Student: A tryptophan on a helix stands out in this site on an IraD/Gp25-like domain-containing protein from Bacillota, with a phenylalanine-bearing loop nearby.

The target is: MELKLRDGDYVPDGQGGVERVEGARELLERVLWKLTVRRGSFPLLPELGSRLYLLPRAKPGERSALAAQYAAEALADEAGLVLNTVTFTESGGTSTLRLELEWRGESFTVETVL

The starting nanobody is: QVQLVESGGGLVQAGGSLRLSCAASGRTFSILHVGWFRQAPGKEREIVGAIKWNNGLTYYADSVRGRVTISRDYAQNTVYLQMNSLKPEDTAVYYCAAAVYDDDDDDDDDDLPTYWGQGTQVTVSS

Structure prediction before any mutation:
């Protein structure tokens, strides 16, 4: 009954933290969905998703700030979620987004390739 | 363009299960995600859930969480909606919809067309 993540991943705290917090896996899957689906592309829910797909159009020096802005926008409707850190890294044509989150008193890390 | 055909609807008793299928044809390589939606009589169409085409990541509406599972069959270009513990309020026409990458457009990907199936009726007897 365990769900497997596929276009991104959460980063465990090393001791099974996702399994210890009720609803955490479902939250993290929803976070990954919201980060990776283009905002506006989902029928009937135009605010679901993120604008992260626009980062390649931005000037390179602006991308980290915009990544943080777009991640916060995508997750603004998640009650009780605190977005502590957004790290955007580009290397060799690959872009990676890393988020450090708090929810229900526990810390989680989410990573995805953009 | 993409064409979608739903199947598997029917009449079921409360507490029962059904599996719906959404078969995609045409330019299926362009599909970004497929969503399941439903519309009960006199109500607005609402999301049930969705699946990303390339990696299988799923999203579920709160109203059905825990009772449905969305999956895909890569070789058959088909998305499934498994519904369990059905209730009379699940009675609706169920639709699938695909968001696709628009070919031959410029690099400005702001306008992603959506293709809808014709729907399949699910009726849950009380």
């Amino acid at each position: 009954m365990e769900l497997k993540l596929r276009d991104g991943d959460y980063v465990p705290d090393g001791q099974g933290g996702v399994e210890r917090v009720e609803g955490a896996r479902e939250l993290l899957e929803r976070v990954l969905w919201k980060l990776t689906v283009r905002r506006g592309s989902f029928p009937l829910l135009p605010e679901l998703g993120s604008r992260l797909y626009l980062l390649p159009r931005a000037k390179p020096g602006e991308r980290s700030a915009l990544a943080a802005q777009y991640a916060a926008e995508a997750l603004a409707d998640e009650a009780g979620l605190v977005l502590n850190t957004v790290t955007f890294t580009e290397s060799g044509g690959t872009s990676t987004l890393r988020l450090e989150l708090e929810w229900r008193g526990e810390s989680f890390t989410v990573e995805t390739v953009l | 363009q993409v064409q979608l055909v739903e199947s598997g609807g029917g009449l079921v008793q409360a507490g029962g299960s059904l599996r719906l299928s959404c078969a995609a044809s045409g330019r299926t390589f362009s599909i970004l995600h497929v969503g399941w939606f439903r519309q009960a009589p006199g109500k607005e169409r609402e999301i049930v859930g969705a699946i990303k085409w390339n990696n299988g990541l799923t999203y579920y509406a709160d109203s059905v969480r825990g009772r449905v599972t969305i999956s895909r069959d890569y070789a058959q270009n088909t998305v499934y909606l498994q519904m369990n513990s059905l209730k009379p309020e699940d009675t609706a026409v169920y639709y699938c919809a695909a968001a696709v990458y628009d070919d031959d457009d410029d690099d400005d990907d702001d306008d992603l067309p959506t293709y809808w199936g014709q729907g399949t009726q699910v009726t849950v007897s009380s």

How do they meet?

Tutor: Numbering sequentially along each chain, the binder's CDR2 covers target Trp33, its framework meets target Phe42 to Leu45, and its acidic CDR3 reaches target Arg38 and Arg57. All structures and outcomes here are computed, and none is confirmed by experiment. Each candidate is compared with the incumbent, the best design so far.

Student: What about aspartate in place of binder Ala99 and lysine in place of Thr114?

Tutor: Predicted binding is weaker, with no reliable pose. Ala99 grazes target Ser41 and Thr114 rests on target Pro43, so charges may be unwelcome beside this uncharged stretch.

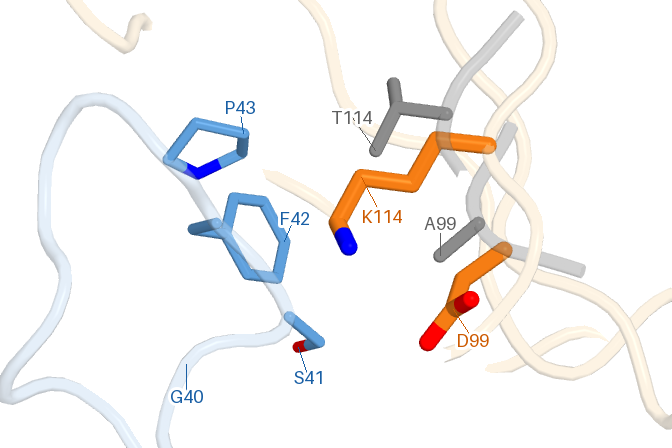
Asp99 and Lys114 near target Ser41 and Pro43, with old side chains gray, new ones orange and target residues blue. The close-ups each come from a single predicted structure, whose polar contacts are dashed; some don't hold up in repeat predictions, and the text doesn't count them.

Student: Leucine in place of both Gly56 and Thr58?

Tutor: Much weaker binding is predicted, and the placement becomes uncertain. Neither original makes much contact, so perhaps the bulk distorts CDR2.

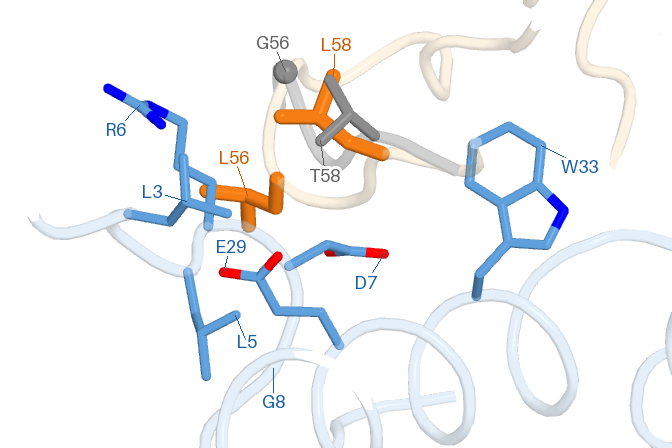
Leu56 and Leu58, overlaid on the earlier pose, near target Glu29 and Trp33.

Student: Glutamate in place of Lys52, tyrosine in place of Leu57 and asparagine in place of Tyr59?

Tutor: Predicted binding is far weaker, without a dependable pose. All three originals lie against target Trp33, so the edits probably disrupt the packing around its ring.

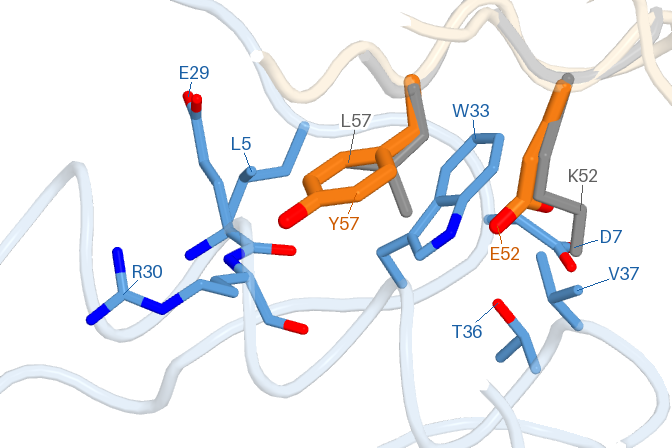
Glu52 and Tyr57, overlaid on the earlier pose, near target Trp33.

Student: Asparagine in place of His33, phenylalanine in place of Lys52 and tyrosine in place of Leu112?

Tutor: This candidate is predicted to bind more weakly. His33 hydrogen-bonds to target Ser41, while Lys52 meets target Trp33 and Leu112 target Arg38. No trustworthy pose shows what replaces those contacts.

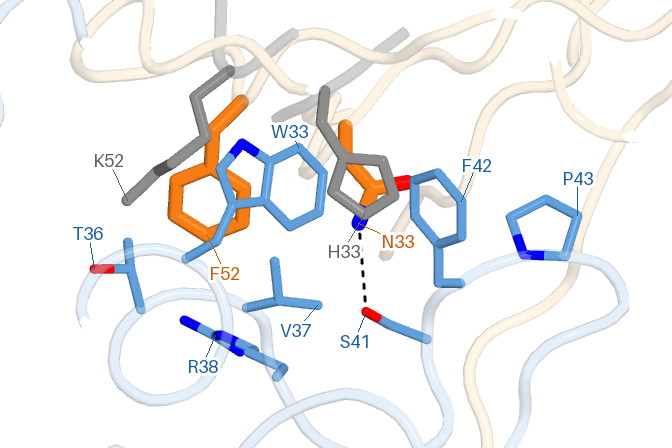
Asn33 and Phe52 near target Trp33 and Ser41.

Student: Valine in place of binder Leu32, glycine in place of Asn55 and tyrosine in place of Leu112?

Tutor: Predicted binding is stronger, making this the incumbent. Tyr112 keeps target Arg38 and adds target Ser41, and an aromatic ring suits arginine's flat end. Gly55 gives up a contact with target Arg6, and Val32 has no steady partner. The three edits share the credit.

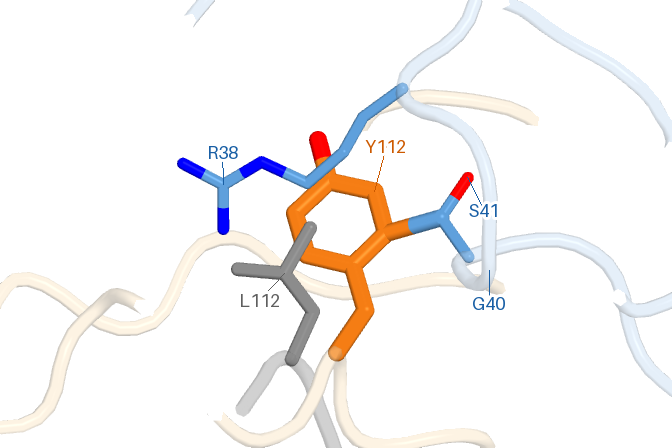
Tyr112 near target Arg38 and Ser41.

Student: Asparagine in place of both His33 and Gly55, with phenylalanine in place of Lys52?

Tutor: Predicted binding becomes much weaker, with no settled pose. In the incumbent, Lys52 lies along target Trp33 and hydrogen-bonds to target Thr36. Phenylalanine cannot make that bond, which may contribute.

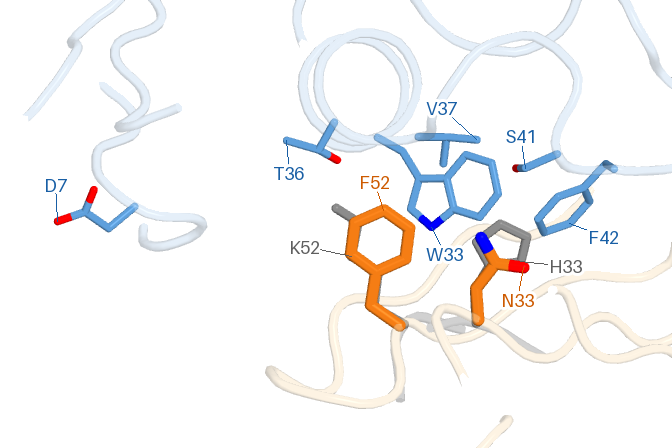
Phe52 and Asn33 near target Trp33 and Thr36.

Student: Leucine in place of His33, tyrosine in place of Leu57 and glutamine in place of Tyr112?

Tutor: Far weaker, by prediction, and the pose is unresolved. Binder Leu57 nestles among target Glu29, Leu32 and Trp33, where a ring may fit poorly, though the other edits also disturb contacting residues.

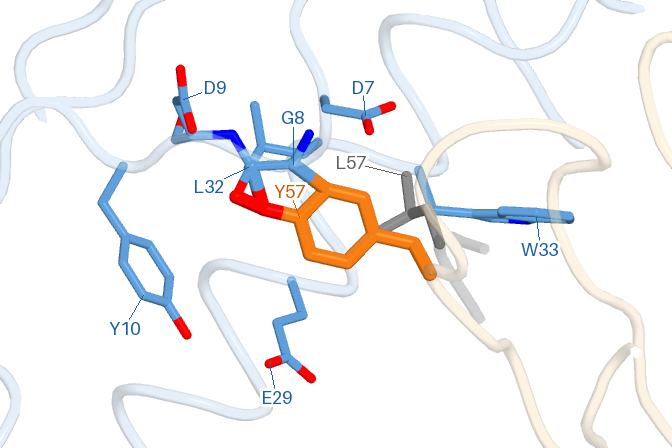
Tyr57 near target Glu29, Leu32 and Trp33.

Student: Phenylalanine in place of Leu57, glycine in place of Asp108 and asparagine in place of Thr114?

Tutor: Predicted binding is weaker. Of leucine's partners, Phe57 keeps only target Leu32, again suggesting a poor fit. Gly108 only brushes the target, and Asn114 still meets target Pro43. Binder Thr58 gains a hydrogen bond to target Glu29, but Trp116 loses target Leu44.

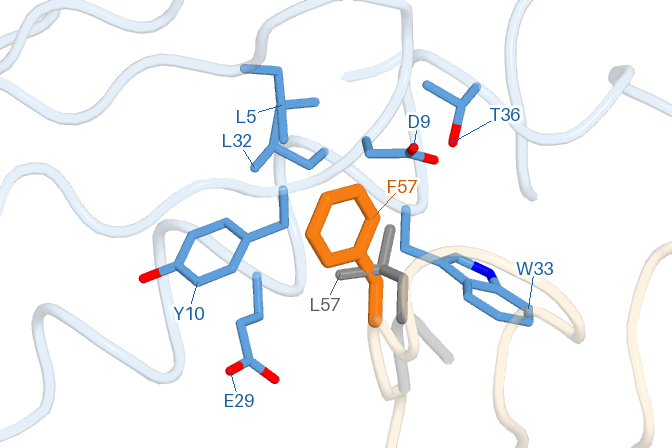
Phe57 near target Leu32 and Trp33.

Student: Aspartate in place of Gly55 and threonine in place of Tyr59?

Tutor: Much weaker binding is expected, and no clear pose emerges. Gly55 has no regular partner, but Tyr59 spans target Arg30, Trp33 and Leu48, probably too far for threonine.

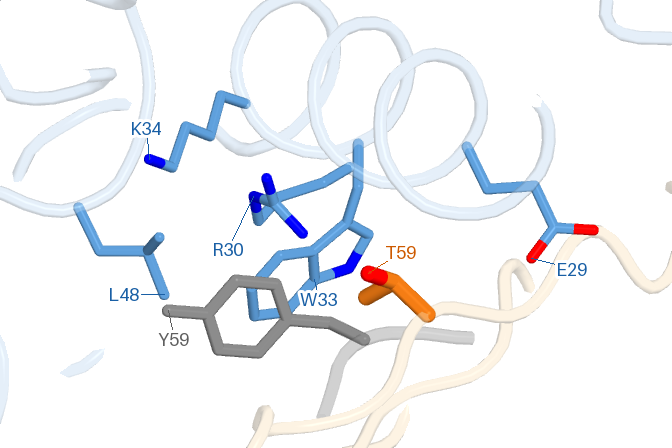
Thr59 near target Arg30, Trp33 and Leu48.

Student: Leucine in place of Ala99 and glutamate in place of Asp109?

Tutor: Predicted binding is about unchanged, so the incumbent stays. Leu99 packs against target Ser41, but binder Tyr112 loses that residue, Trp116 loses target Leu44, and Glu109 drops a faint contact with target Arg57. Gains and losses may cancel.

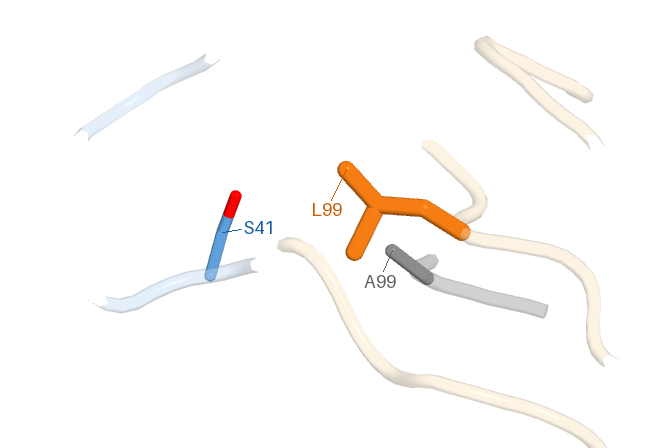
Leu99 beside target Ser41.

Student: Phenylalanine in place of Thr58, histidine in place of Tyr59 and glycine in place of Ala99?

Tutor: The prediction is weaker binding. The smaller His59 keeps target Trp33 but loses target Arg30 and Leu48. Phe58 merely skims the tryptophan, Gly99 leaves target Ser41, and binder Leu57 loses target Glu29.

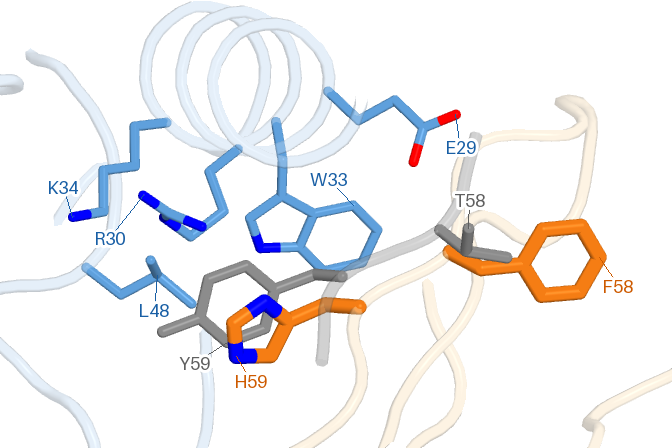
His59 and Phe58 near target Arg30, Trp33 and Leu48.

Student: Aspartate in place of Asn54, glycine in place of Leu57 and alanine in place of Tyr59?

Tutor: Predicted binding is far weaker, with no credible pose. Removing the leucine and tyrosine strips away much of the cover for target Trp33, a likelier cause than the edit at 54, which has no lasting contact.

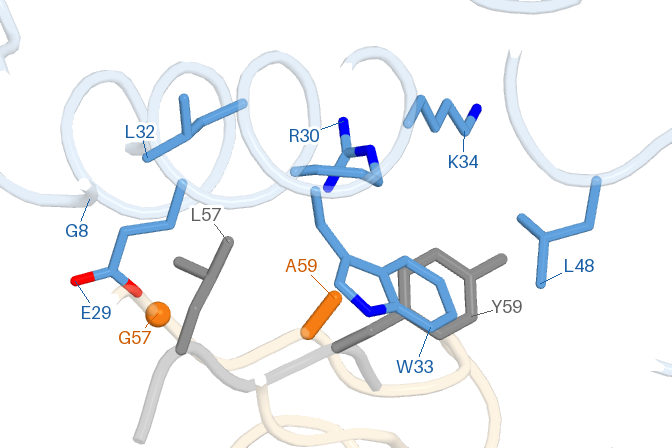
Ala59 and Gly57 near target Leu32, Trp33 and Leu48.

Student: Asparagine in place of Gly55 and arginine in place of Tyr59?

Tutor: Binding is modelled as much weaker, and the pose is uncertain. The starting design accommodates Asn55, so suspicion falls on Arg59, which trades the ring for a positive charge near target Arg30.

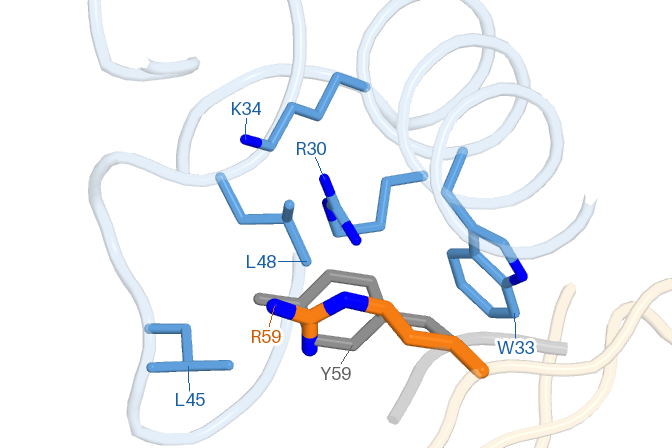
Arg59 near target Arg30, Trp33 and Lys34.

Student: Valine in place of Gly35 and tryptophan in place of Asp109?

Tutor: Predicted binding weakens. Val35 reaches target Phe42 and Trp109 reaches target Tyr53, but binder Phe37 loses Phe42 and Tyr59 loses target Leu48. The added bulk may displace better packing.

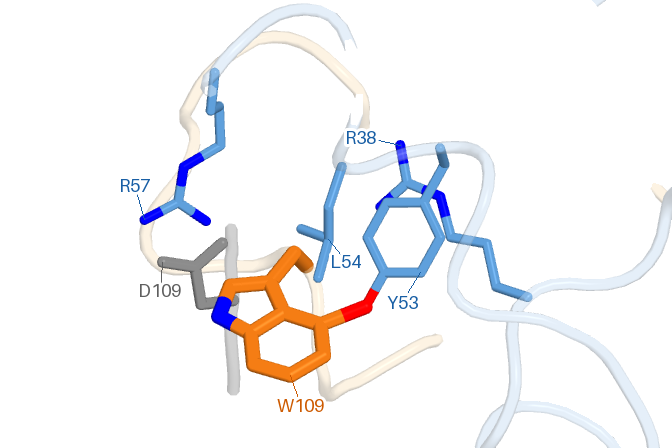
Trp109 near target Tyr53 and Arg57.

Student: Threonine in place of His33, glutamate in place of Asp108 and leucine in place of Tyr112?

Tutor: Weaker binding is predicted. Thr33 keeps target Trp33 and Phe42 but loses the hydrogen bond to target Ser41. Leu112 retains tyrosine's partners, and Glu108 stays peripheral. The contacts don't single out a cause.

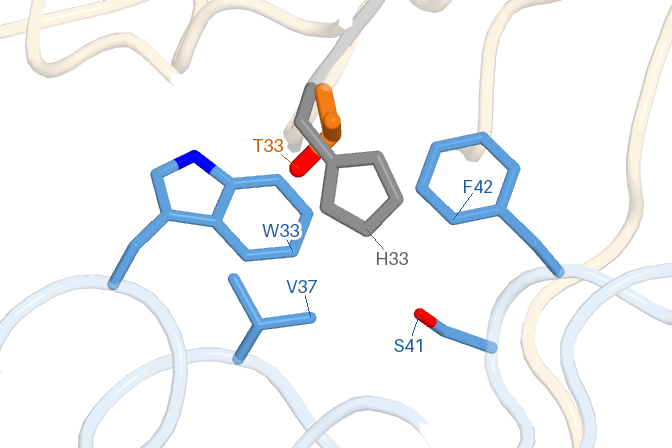
Thr33 near target Trp33, Ser41 and Phe42.

Student: Asparagine in place of His33, leucine in place of Ala99 and valine in place of Pro113?

Tutor: Predicted binding is stronger, and all three edits enter the incumbent. Asn33 keeps target Trp33 and Phe42 without the bond to target Ser41, so that bond appears dispensable. Leu99 sits more fully against Ser41, while Val113 makes no steady contact. No edit's effect is isolated.

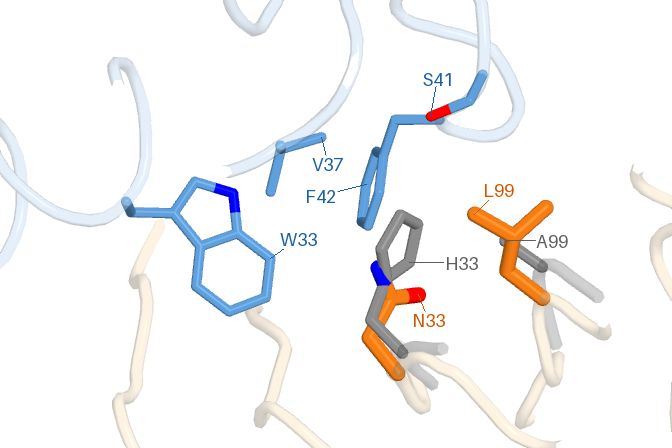
Asn33 and Leu99 near target Trp33, Ser41 and Phe42.

Student: Serine in place of Phe29 and glutamate in place of Asn54?

Tutor: This candidate has stronger predicted binding and becomes the incumbent. Neither binder position consistently touches the target, before or after, so the contacts leave the gain unexplained.

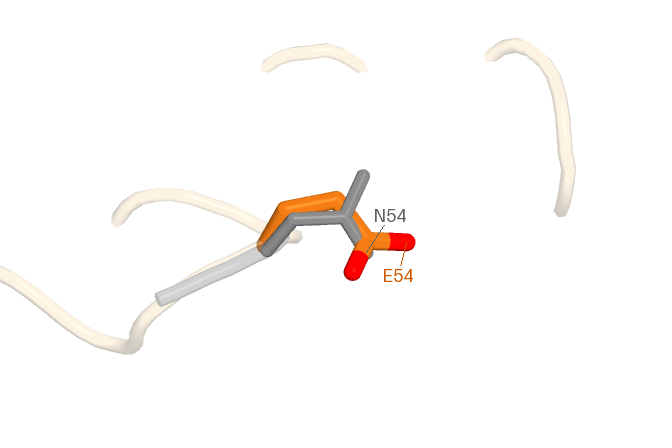
Glu54, with no target residue close enough to draw.

Student: Leucine in place of Ile51, tyrosine in place of Leu99 and isoleucine in place of Tyr112?

Tutor: Predicted binding is much weaker. Tyr99 extends from target Ser41 to Phe42 and Pro43, and Leu51 remains marginal. Ile112 meets Ser41 but loses tyrosine's packing and hydrogen bond with target Arg38, which may outweigh the new contacts.

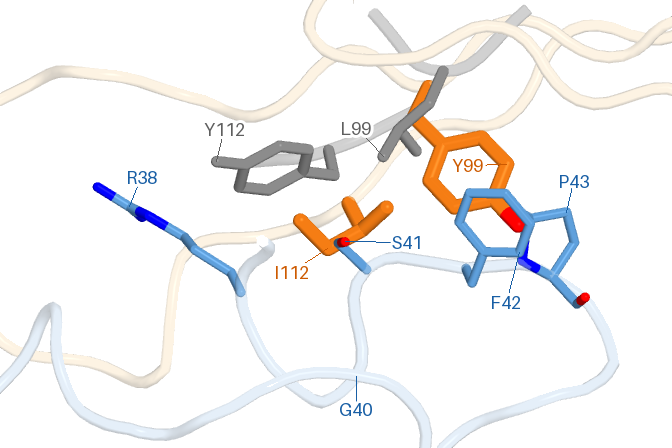
Tyr99 and Ile112 near target Arg38, Ser41 and Phe42.

Student: Isoleucine in place of Leu57, asparagine in place of Thr58 and methionine in place of Asp109?

Tutor: The candidate is predicted to bind far more weakly. Ile57 exchanges target Trp33 for Gly8, and Met109 gives up aspartate's salt bridge to target Arg38 to lie against target Arg57. A backbone hydrogen bond between Asn58 and target Glu29 apparently cannot compensate.

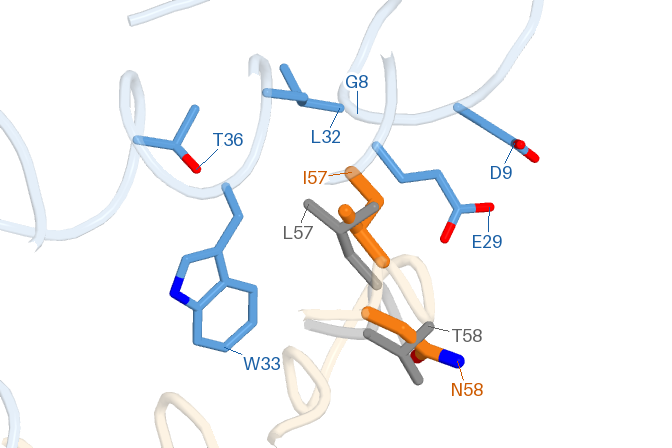
Ile57 and Asn58 near target Gly8, Glu29 and Trp33.

Student: Which design is best overall?

Tutor: The incumbent, carrying Ser29, Val32, Asn33, Glu54, Gly55, Leu99, Tyr112 and Val113. Its predicted binding is far stronger than the start's, with moderate confidence in the interface.

Its sequence is: QVQLVESGGGLVQAGGSLRLSCAASGRTSSIVNVGWFRQAPGKEREIVGAIKWEGGLTYYADSVRGRVTISRDYAQNTVYLQMNSLKPEDTAVYYCAALVYDDDDDDDDDDYVTYWGQGTQVTVSS

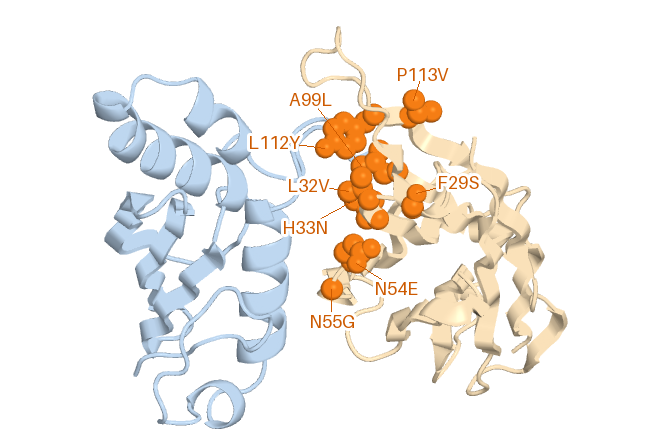
The final complex, target pale blue and binder pale orange, with side chains that differ from the start as orange spheres.

Student: What does this target want from a binder?

Tutor: The predictions favor enclosing target Trp33 with a long, hydrogen-bonding lysine at binder position 52, leucine at 57 and tyrosine at 59. Target Phe42 to Leu45 take largely hydrophobic packing from binder Phe37, Ile47, Ala50 and Trp116, with Asn33 touching both Trp33 and Phe42, and Leu99 against target Ser41. At target Arg38, they favor binder Tyr112's ring and hydrogen bond alongside the negative charge of Asp109.

Because the edits come in groups, the cautions are inferences: avoid replacing Lys52, Leu57 or Tyr59, placing charges at both 99 and 114, or adding bulk that buys new contacts at the expense of those around target Trp33, Phe42 and Arg38.